Minibinder variants against an Actinomycetes 8-oxo-dGTP diphosphatase

The target is 8-oxo-dGTP diphosphatase from Actinomycetes.

Target sequence: MPDQLSELVESPGARPAVGVGMVLLRPDGAVLLGRRIKRGETPTWCLPGGHLEHGESFEHAAERETLEEAGLTVAHPRAFGVALNVVEGGLAAGVAADFTTGEPHPLEPHVFERWEWHSSARLPQPLFPATAALLSLWSETPPPPGWRTHRFAN

Starting binder sequence: SESFFFSDDPDSDEDQIEALKLLIEELINELPPGVDVKKEIDKYPQDEPKGFYKIVRYLLQLLDKFQ

The two are predicted to dock like this:
Amino acid sequence: MPDQLSELVESPGARPAVGVGMVLLRPDGAVLLGRRIKRGETPTWCLPGGHLEHGESFEHAAERETLEEAGLTVAHPRAFGVALNVVEGGLAAGVAADFTTGEPHPLEPHVFERWEWHSSARLPQPLFPATAALLSLWSETPPPPGWRTHRFAN
Amino acid sequence: SESFFFSDDPDSDEDQIEALKLLIEELINELPPGVDVKKEIDKYPQDEPKGFYKIVRYLLQLLDKFQ
Repeated sequence: MPDQLSELVESPGARPAVGVGMVLLRPDGAVLLGRRIKRGETPTWCLPGGHLEHGESFEHAAERETLEEAGLTVAHPRAFGVALNVVEGGLAAGVAADFTTGEPHPLEPHVFERWEWHSSARLPQPLFPATAALLSLWSETPPPPGWRTHRFAN
Repeated sequence: SESFFFSDDPDSDEDQIEALKLLIEELINELPPGVDVKKEIDKYPQDEPKGFYKIVRYLLQLLDKFQ
């Protein structure tokens, strides 16, 4: 596997942004979303998430970001697929997990004003672009324009 | 430019490259056993060197063939 990768990549070129998003599910099917209010951006609703740190799996990174951003631990995290933006050239891996206990808190309030549980049937708008792509993949609906997705096999 | 992706923190180039390699490895593992990934990827346009972005895009296209 590692030797295959070195044979495939000939020149690194421009590096796409790579991150993870956490689809944290309450037993009634609601997902956790944060009101993203980062300075200089139009406010959106966004999954917990961020970049991988050295040596992390997708699952570990999504768990860590959920704890850091919302103060929640999770159960049964599992990467379910990826989304690629074919216009801007960035990547997001999706991780799904089960809510356990506790209340979410905006532990990074300069980025996320608050956290809320939302029905997957009535998602708030507008969604952060990578969040919309990962939620479409999770729900098995077509990706938004400009996105390409792949669901991992079991 | 506006962010389309989850994190806005500056992070090391090495961590981003490592994450990208992990993603590529996961995509390769999604292919059926016995697929010669390099041979299949080399069937796509060869007019420029293949960087990480092109490899991911071609892997996603290749995976669509085996759905």

All structures and effects on binding here are computed, not measured, and may be mistaken.

Mutant 1. Changing binder leucine 60 to proline and aspartate 64 to isoleucine is predicted to be strongly deleterious. In the parent, here the starting binder, Leu60 rests against target Leu84, Arg148 and His150, and Asp64 forms a salt bridge with Arg148. The mutant cannot be placed reliably. Proline probably distorts helix 3, and isoleucine cannot pair with a charge.

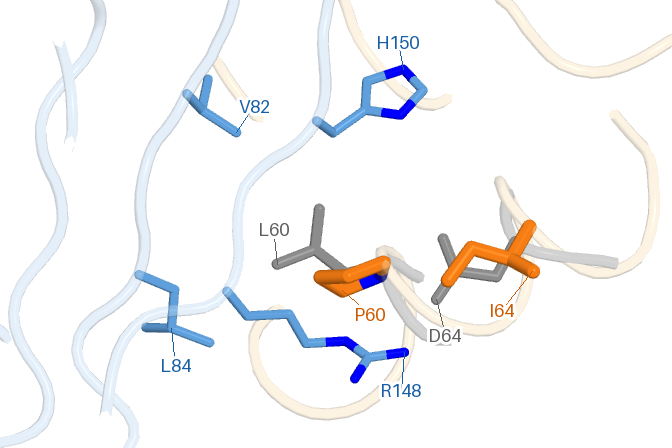
Leucine 60 to proline and aspartate 64 to isoleucine, overlaid on the parent's pose, with old side chains gray, new ones orange and target Leu84, Arg148 and His150 blue. Throughout, dashed lines are the polar contacts of just the one model drawn; some don't hold up in repeat predictions, and the text doesn't count them.

Mutant 2. Leucine 20 to valine with glycine 51 to glutamine is predicted to stabilize the complex. The binder shifts, and position 20 in helix 1 keeps target Val18 while trading Pro16 for Leu91. Position 51 in helix 3 loses its backbone hydrogen bond to target Ser11, while binder Gln16 and Tyr53 gain target Ala17 and Pro16, respectively. The benefit may come from this reseating. This mutant becomes the parent.

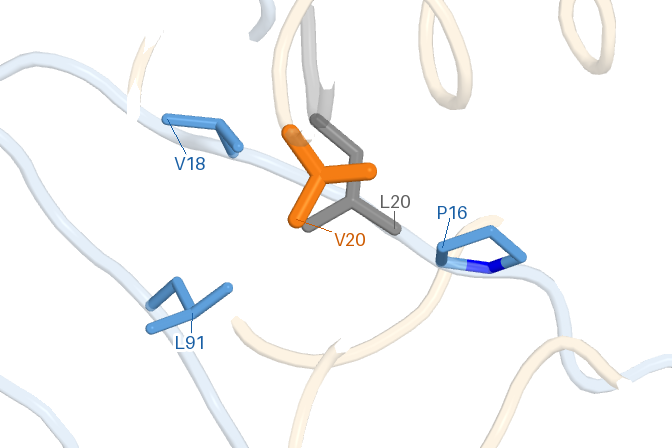
Leucine 20 to valine beside target Pro16, Val18 and Leu91.

Mutant 3. With glutamate 2 to phenylalanine, phenylalanine 6 to tyrosine, alanine 19 to valine and leucine 22 to lysine, predicted binding is much weaker. Binder Phe2 reaches target Phe128, Tyr6 bonds to the backbone of target Glu88, and Val19 adds target Phe58. However, Lys22 gives up leucine's contact with that ring, and binder Glu18 loses its hydrogen bonds to target His54 and Gly55. These helix 1 losses may outweigh the gains.

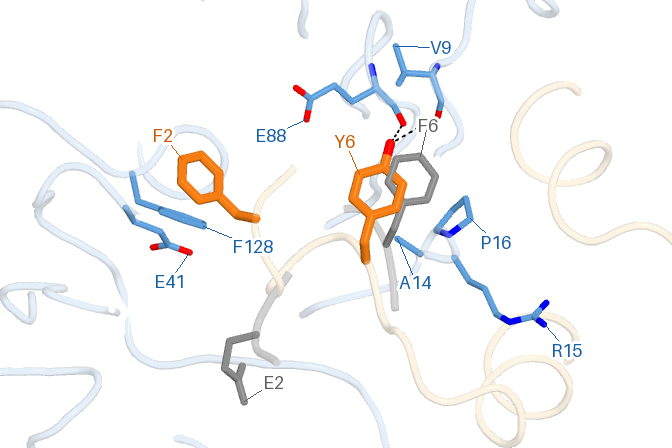
Phenylalanine 6 to tyrosine and glutamate 2 to phenylalanine, with target Arg15, Glu88 and Phe128.

Mutant 4. Phenylalanine 4 to serine, aspartate 15 to glutamine, leucine 27 to tyrosine and tyrosine 53 to asparagine are together predicted to destabilize the complex greatly. No dependable pose results. The parent's Phe4 lies against target Val20, Phe128 and Ala130, and its Tyr53 against target Pro16 and Leu91. Replacing both rings with small polar groups probably sacrifices hydrophobic burial.

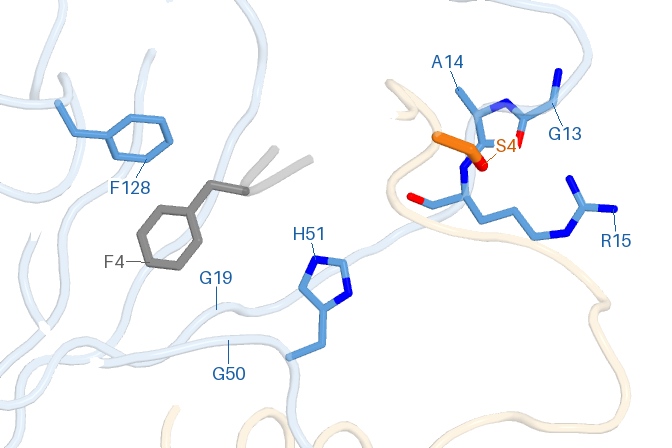
Phenylalanine 4 to serine, overlaid on the parent's pose, with target Gly19, His51 and Phe128.

Mutant 5. The edits are phenylalanine 5 to tryptophan, leucine 27 to tyrosine, glutamate 30 to aspartate and leucine 60 to arginine, and predicted binding is far weaker. The parent's Leu27, Glu30 and Leu60 all meet target His150. The mutant binds in a different pose, in which none of their replacements does, and position 5 moves from target Gly90 and Trp147 to Val18. Disrupting the cluster around His150 may release an anchor.

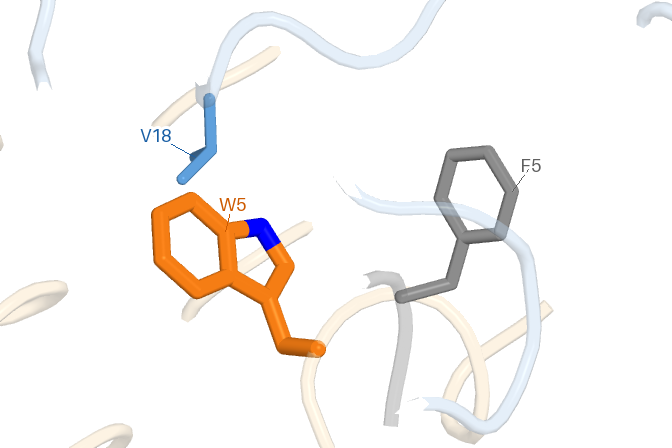
Phenylalanine 5 to tryptophan near target Val18, with the parent overlaid on the new pose.

Mutant 6. Glutamate 30 to aspartate with leucine 63 to histidine is predicted to be highly deleterious. Binder Asp30 keeps the hydrogen bonds to target His150 and the Ala153 backbone, and binder His63 still touches His150. Position 30 loses its packing against that histidine, but the contacts hardly explain so large an effect.

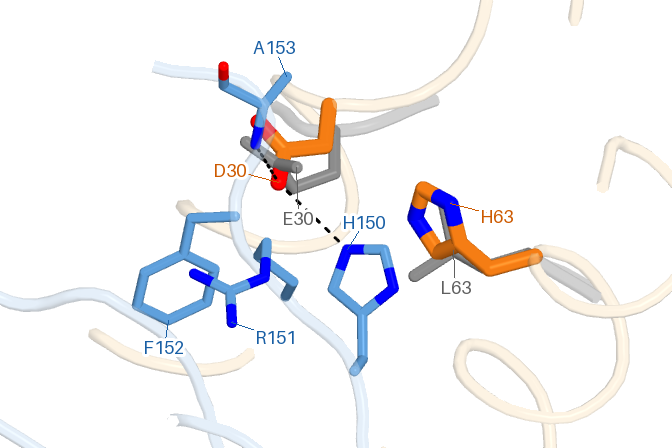
Glutamate 30 to aspartate and leucine 63 to histidine, with target His150, Phe152 and Ala153.

Mutant 7. Changing leucine 22 to valine and leucine 27 to isoleucine makes predicted binding much weaker. Binder Val22 retains target Phe58, but Ile27 leaves target His150 and only grazes Phe152. Both replacements branch close to the backbone, which may suit helix 1 less well and shorten its reach toward these rings.

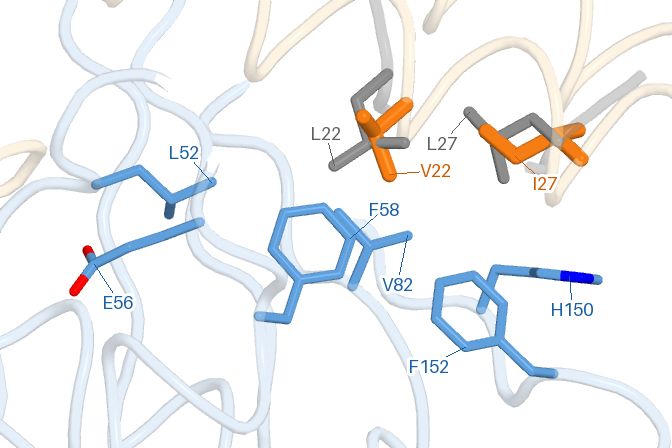
Leucine 22 to valine and leucine 27 to isoleucine, with target Phe58, His150 and Phe152.

Mutant 8. Glutamate 2 to threonine with serine 3 to lysine is predicted to destabilize the complex. Position 2 makes little contact either way. Lys3 lies along target Glu41 and Phe128, replacing a backbone hydrogen bond to target His51. As the pose shifts, binder Phe4 leaves Phe128, so the lysine may displace a more useful contact in the N-terminal loop.

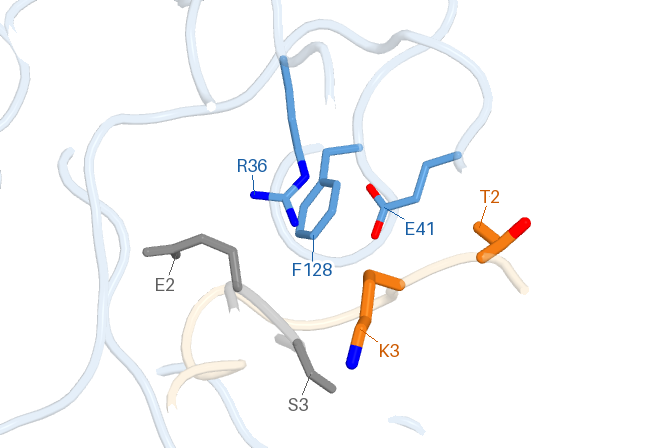
Serine 3 to lysine and glutamate 2 to threonine near target Arg36, Glu41 and Phe128, with the parent overlaid on the new pose.

Mutant 9. Aspartate 13 to leucine, glutamate 18 to aspartate, alanine 19 to valine and leucine 22 to histidine are predicted to be severely deleterious as a set. The mutant's placement is uncertain. Leucine cannot keep Asp13's salt bridge to target Arg15, the shorter Asp18 may fall short of target His54 and Gly55, and His22 offers target Phe58 a more polar partner.

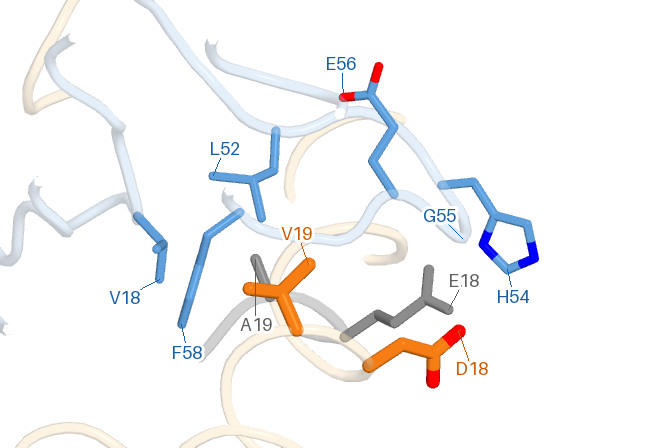
Alanine 19 to valine and glutamate 18 to aspartate, with target Val18, Leu52, His54 and Gly55.

Mutant 10. With alanine 19 to lysine and glutamate 30 to aspartate, predicted binding is far weaker. Lys19 keeps target Val18 and Leu52 and adds a bond to the Leu52 backbone, but binder Gln16 and Glu18 each lose a hydrogen bond, suggesting crowding. Asp30 retains glutamate's partners, although it also appears in mutants 5 and 6 and may share the cost.

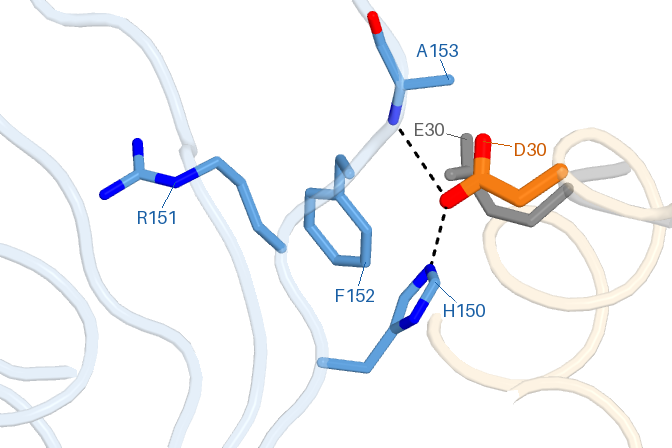
Glutamate 30 to aspartate beside target His150, Phe152 and Ala153.

Mutant 11. Combining aspartate 15 to tyrosine, lysine 50 to histidine, leucine 63 to isoleucine and aspartate 64 to leucine is predicted to destabilize the complex severely. In the parent, these positions meet target His54, Leu5, His150 and Arg148, respectively. Two acids become largely hydrophobic residues near polar partners, but without a trustworthy pose the cause stays open.

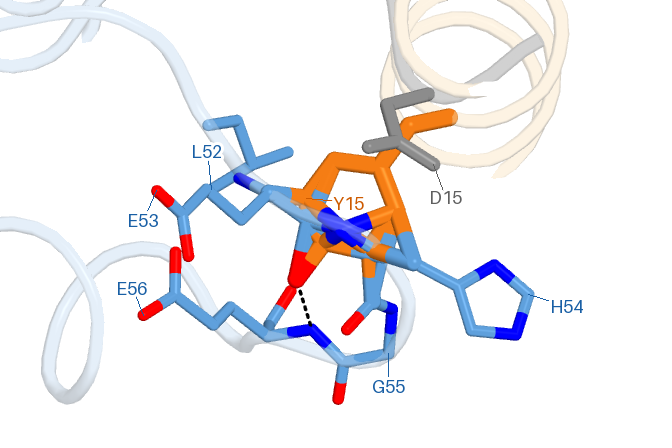
Aspartate 15 to tyrosine near target Glu53, His54 and Gly55.

Mutant 12. Phenylalanine 6 to tyrosine with arginine 57 to asparagine is predicted to be beneficial. Tyr6 stays against target Glu88 and adds a hydrogen bond to its backbone. Asn57 keeps target Leu5 and Leu84 and bonds to target Asp3 and Arg148, although binder Asp64 loses its salt bridge. The new bonds may help, as may removing a positive charge near Arg148. Both edits carry forward into the new parent.

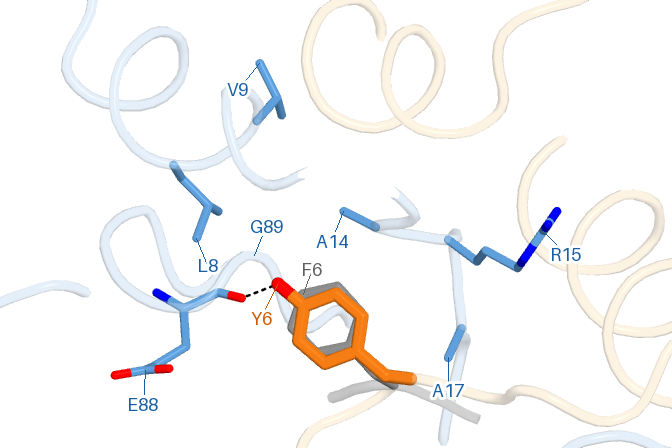
Phenylalanine 6 to tyrosine, with target Arg15, Glu88 and Gly89.

Mutant 13. Leucine 27 to valine with leucine 63 to histidine gives much weaker predicted binding. Both parent leucines touch target His150, and Leu27 also reaches target Val82. The mutant has no reliable placement, but a shorter side chain and a more polar one would plausibly cover this patch less well.

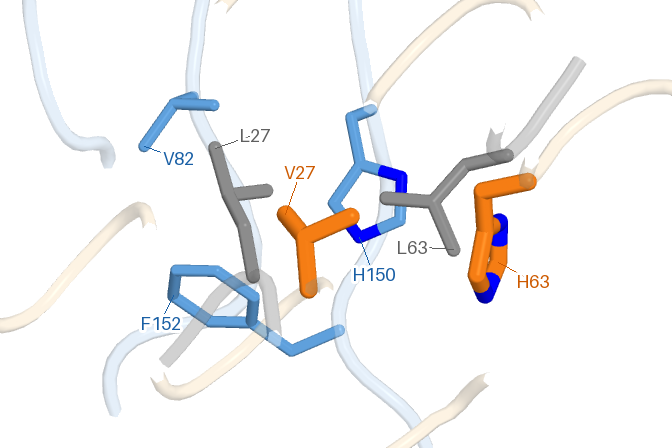
Leucine 27 to valine and leucine 63 to histidine, with target Val82, His150 and Phe152.

Mutant 14. Changing leucine 22 to phenylalanine and leucine 27 to histidine is predicted to be strongly deleterious. Again the pose is unresolved. Rigid rings may fit poorly where the parent's Leu22 meets target Phe58 and its Leu27 meets target Val82 and His150. Alongside mutant 7, this suggests that leucine's shape matters as well as its hydrophobicity.

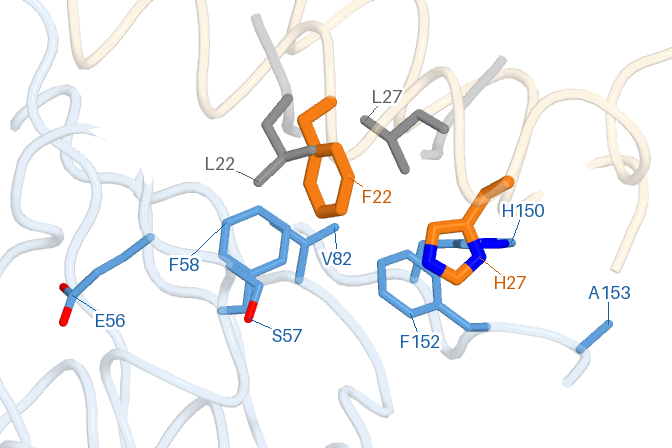
Leucine 27 to histidine and leucine 22 to phenylalanine, overlaid on the parent's pose, with target Phe58, Val82 and His150.

Mutant 15. Aspartate 9 to serine, aspartate 11 to glutamine, valine 20 to leucine and glutamine 51 to glycine are together predicted to stabilize the complex. Whereas Asp11 has no lasting contact, Gln11 lies against target Ala17, Val18 and His51 and bonds to the Val18 and Leu52 backbones. Ser9 only brushes target His51. The other edits reverse mutant 2, leaving Leu20 on target Val18 and Gly51 unengaged. The pose shifts, bringing binder Tyr6 to target Cys46 and breaking binder Asp13's salt bridge. Glutamine's longer, neutral side chain plausibly helps, though no mutant isolates it. This becomes the parent.

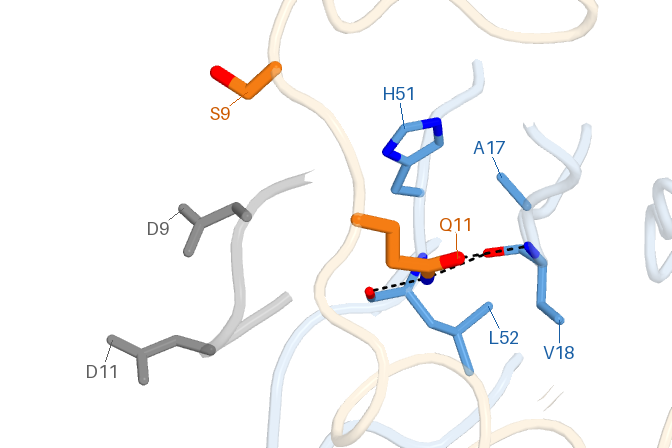
Aspartate 11 to glutamine and aspartate 9 to serine near target Ala17, Val18, His51 and Leu52, with the previous parent overlaid on the new pose.

Mutant 16. With phenylalanine 4 to lysine and glutamine 11 to leucine, predicted binding is much weaker. Lys4 gains a salt bridge to target Glu88 but loses the ring's contacts with target Asn85 and Trp147. Leu11 has no amide, and the bonds to the target Val18 and Leu52 backbones disappear. The new charge pair apparently cannot compensate.

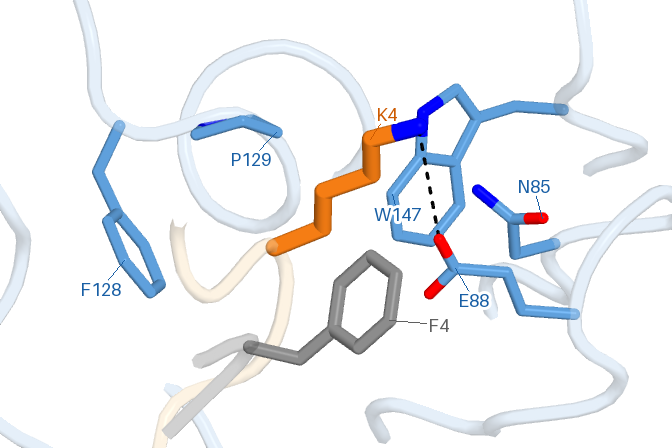
Phenylalanine 4 to lysine, with target Asn85, Glu88, Pro129 and Trp147.

Mutant 17. Asparagine 57 to tyrosine with leucine 62 to glutamine is predicted to be deleterious. Tyr57 touches target Leu5 and Leu84 but lacks asparagine's hydrogen bonds to target Ser6 and Arg148. Binder Gln61 also loses its bond to Ser6, although binder Asp64 regains its salt bridge. Position 62 has no persistent target contact in either form, so position 57 is the likelier cause.

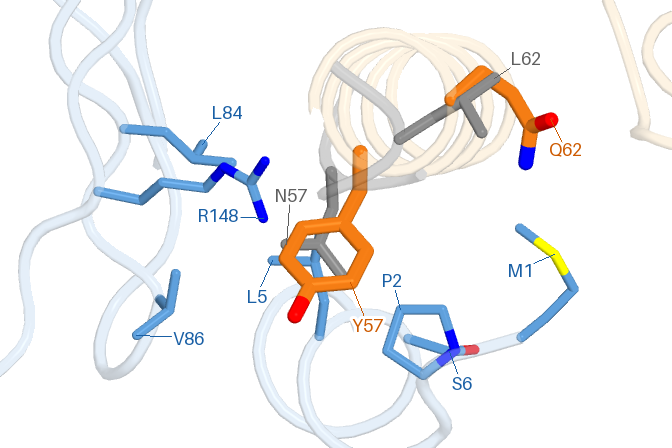
Asparagine 57 to tyrosine and leucine 62 to glutamine, with target Leu5, Ser6, Leu84 and Arg148.

Mutant 18. Serine 3 to isoleucine, tyrosine 6 to leucine, glutamine 16 to tryptophan and leucine 20 to tyrosine are predicted to destabilize the complex greatly. In a shifted pose, Ile3 gains target Asn85, Glu88 and Pro129, and Trp16 settles against target Arg15 and Pro16. However, position 6 leaves target Cys46, Gly49 and Gly50, Tyr20 loses target Val18, and binder Phe5 is displaced. The bulkier helix 1 face may prevent close seating.

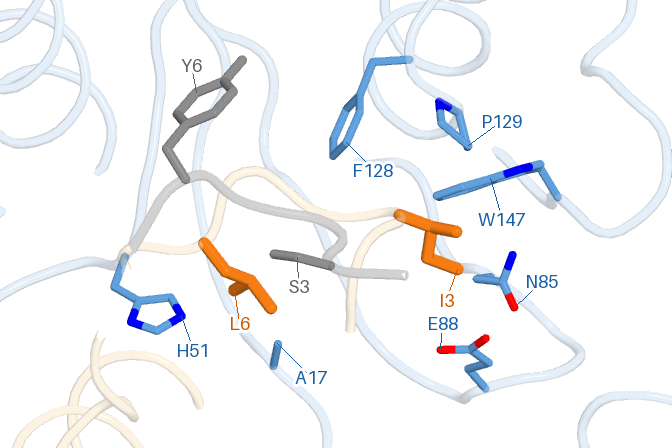
Tyrosine 6 to leucine and serine 3 to isoleucine, with target Ala17, His51, Glu88 and Pro129.

The best design is mutant 15, whose predicted binding is far stronger than the starting binder's and whose interface is modelled with confidence. Its net edits are phenylalanine 6 to tyrosine, aspartate 9 to serine, aspartate 11 to glutamine and arginine 57 to asparagine.

Final binder sequence: SESFFYSDSPQSDEDQIEALKLLIEELINELPPGVDVKKEIDKYPQDEPKGFYKIVNYLLQLLDKFQ

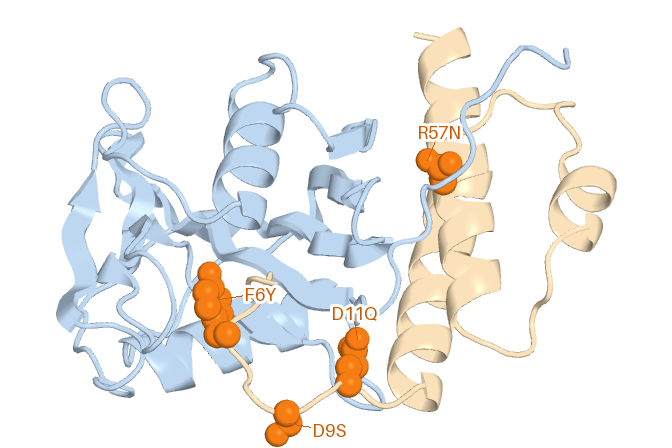
The final complex, with the target pale blue, the binder pale orange and side chains that differ from the start as orange spheres.

The predictions favor an aromatic N-terminal loop on the binder: Phe4 against target Asn85 and Trp147, Phe5 against target Ala17 and Leu91, and Tyr6 against target Cys46, Gly49 and Gly50. They also favor neutral amides that bond to the target, with Gln11 at its Val18 and Leu52 backbones and Asn57 at its Ser6 and Arg148.

Along the binder's helices, they favor a small Ala19 and an aliphatic residue 20 at target Val18, Leu22 and Leu23 at target Phe58, and Tyr53 at target Pro16. Binder leucines 27, 60 and 63 surround target His150, while Glu18 and Glu30 bond to target His54 and His150, respectively.

The predictions disfavor proline in helix 3, replacing leucines 22, 27, 60 or 63, adding bulk at positions 19 and 20, and trading the interface's aromatic rings for small or charged groups. The salt bridges from binder Asp13 and Asp64 appear dispensable. Every mutant combines several edits, so each single-position preference remains an inference.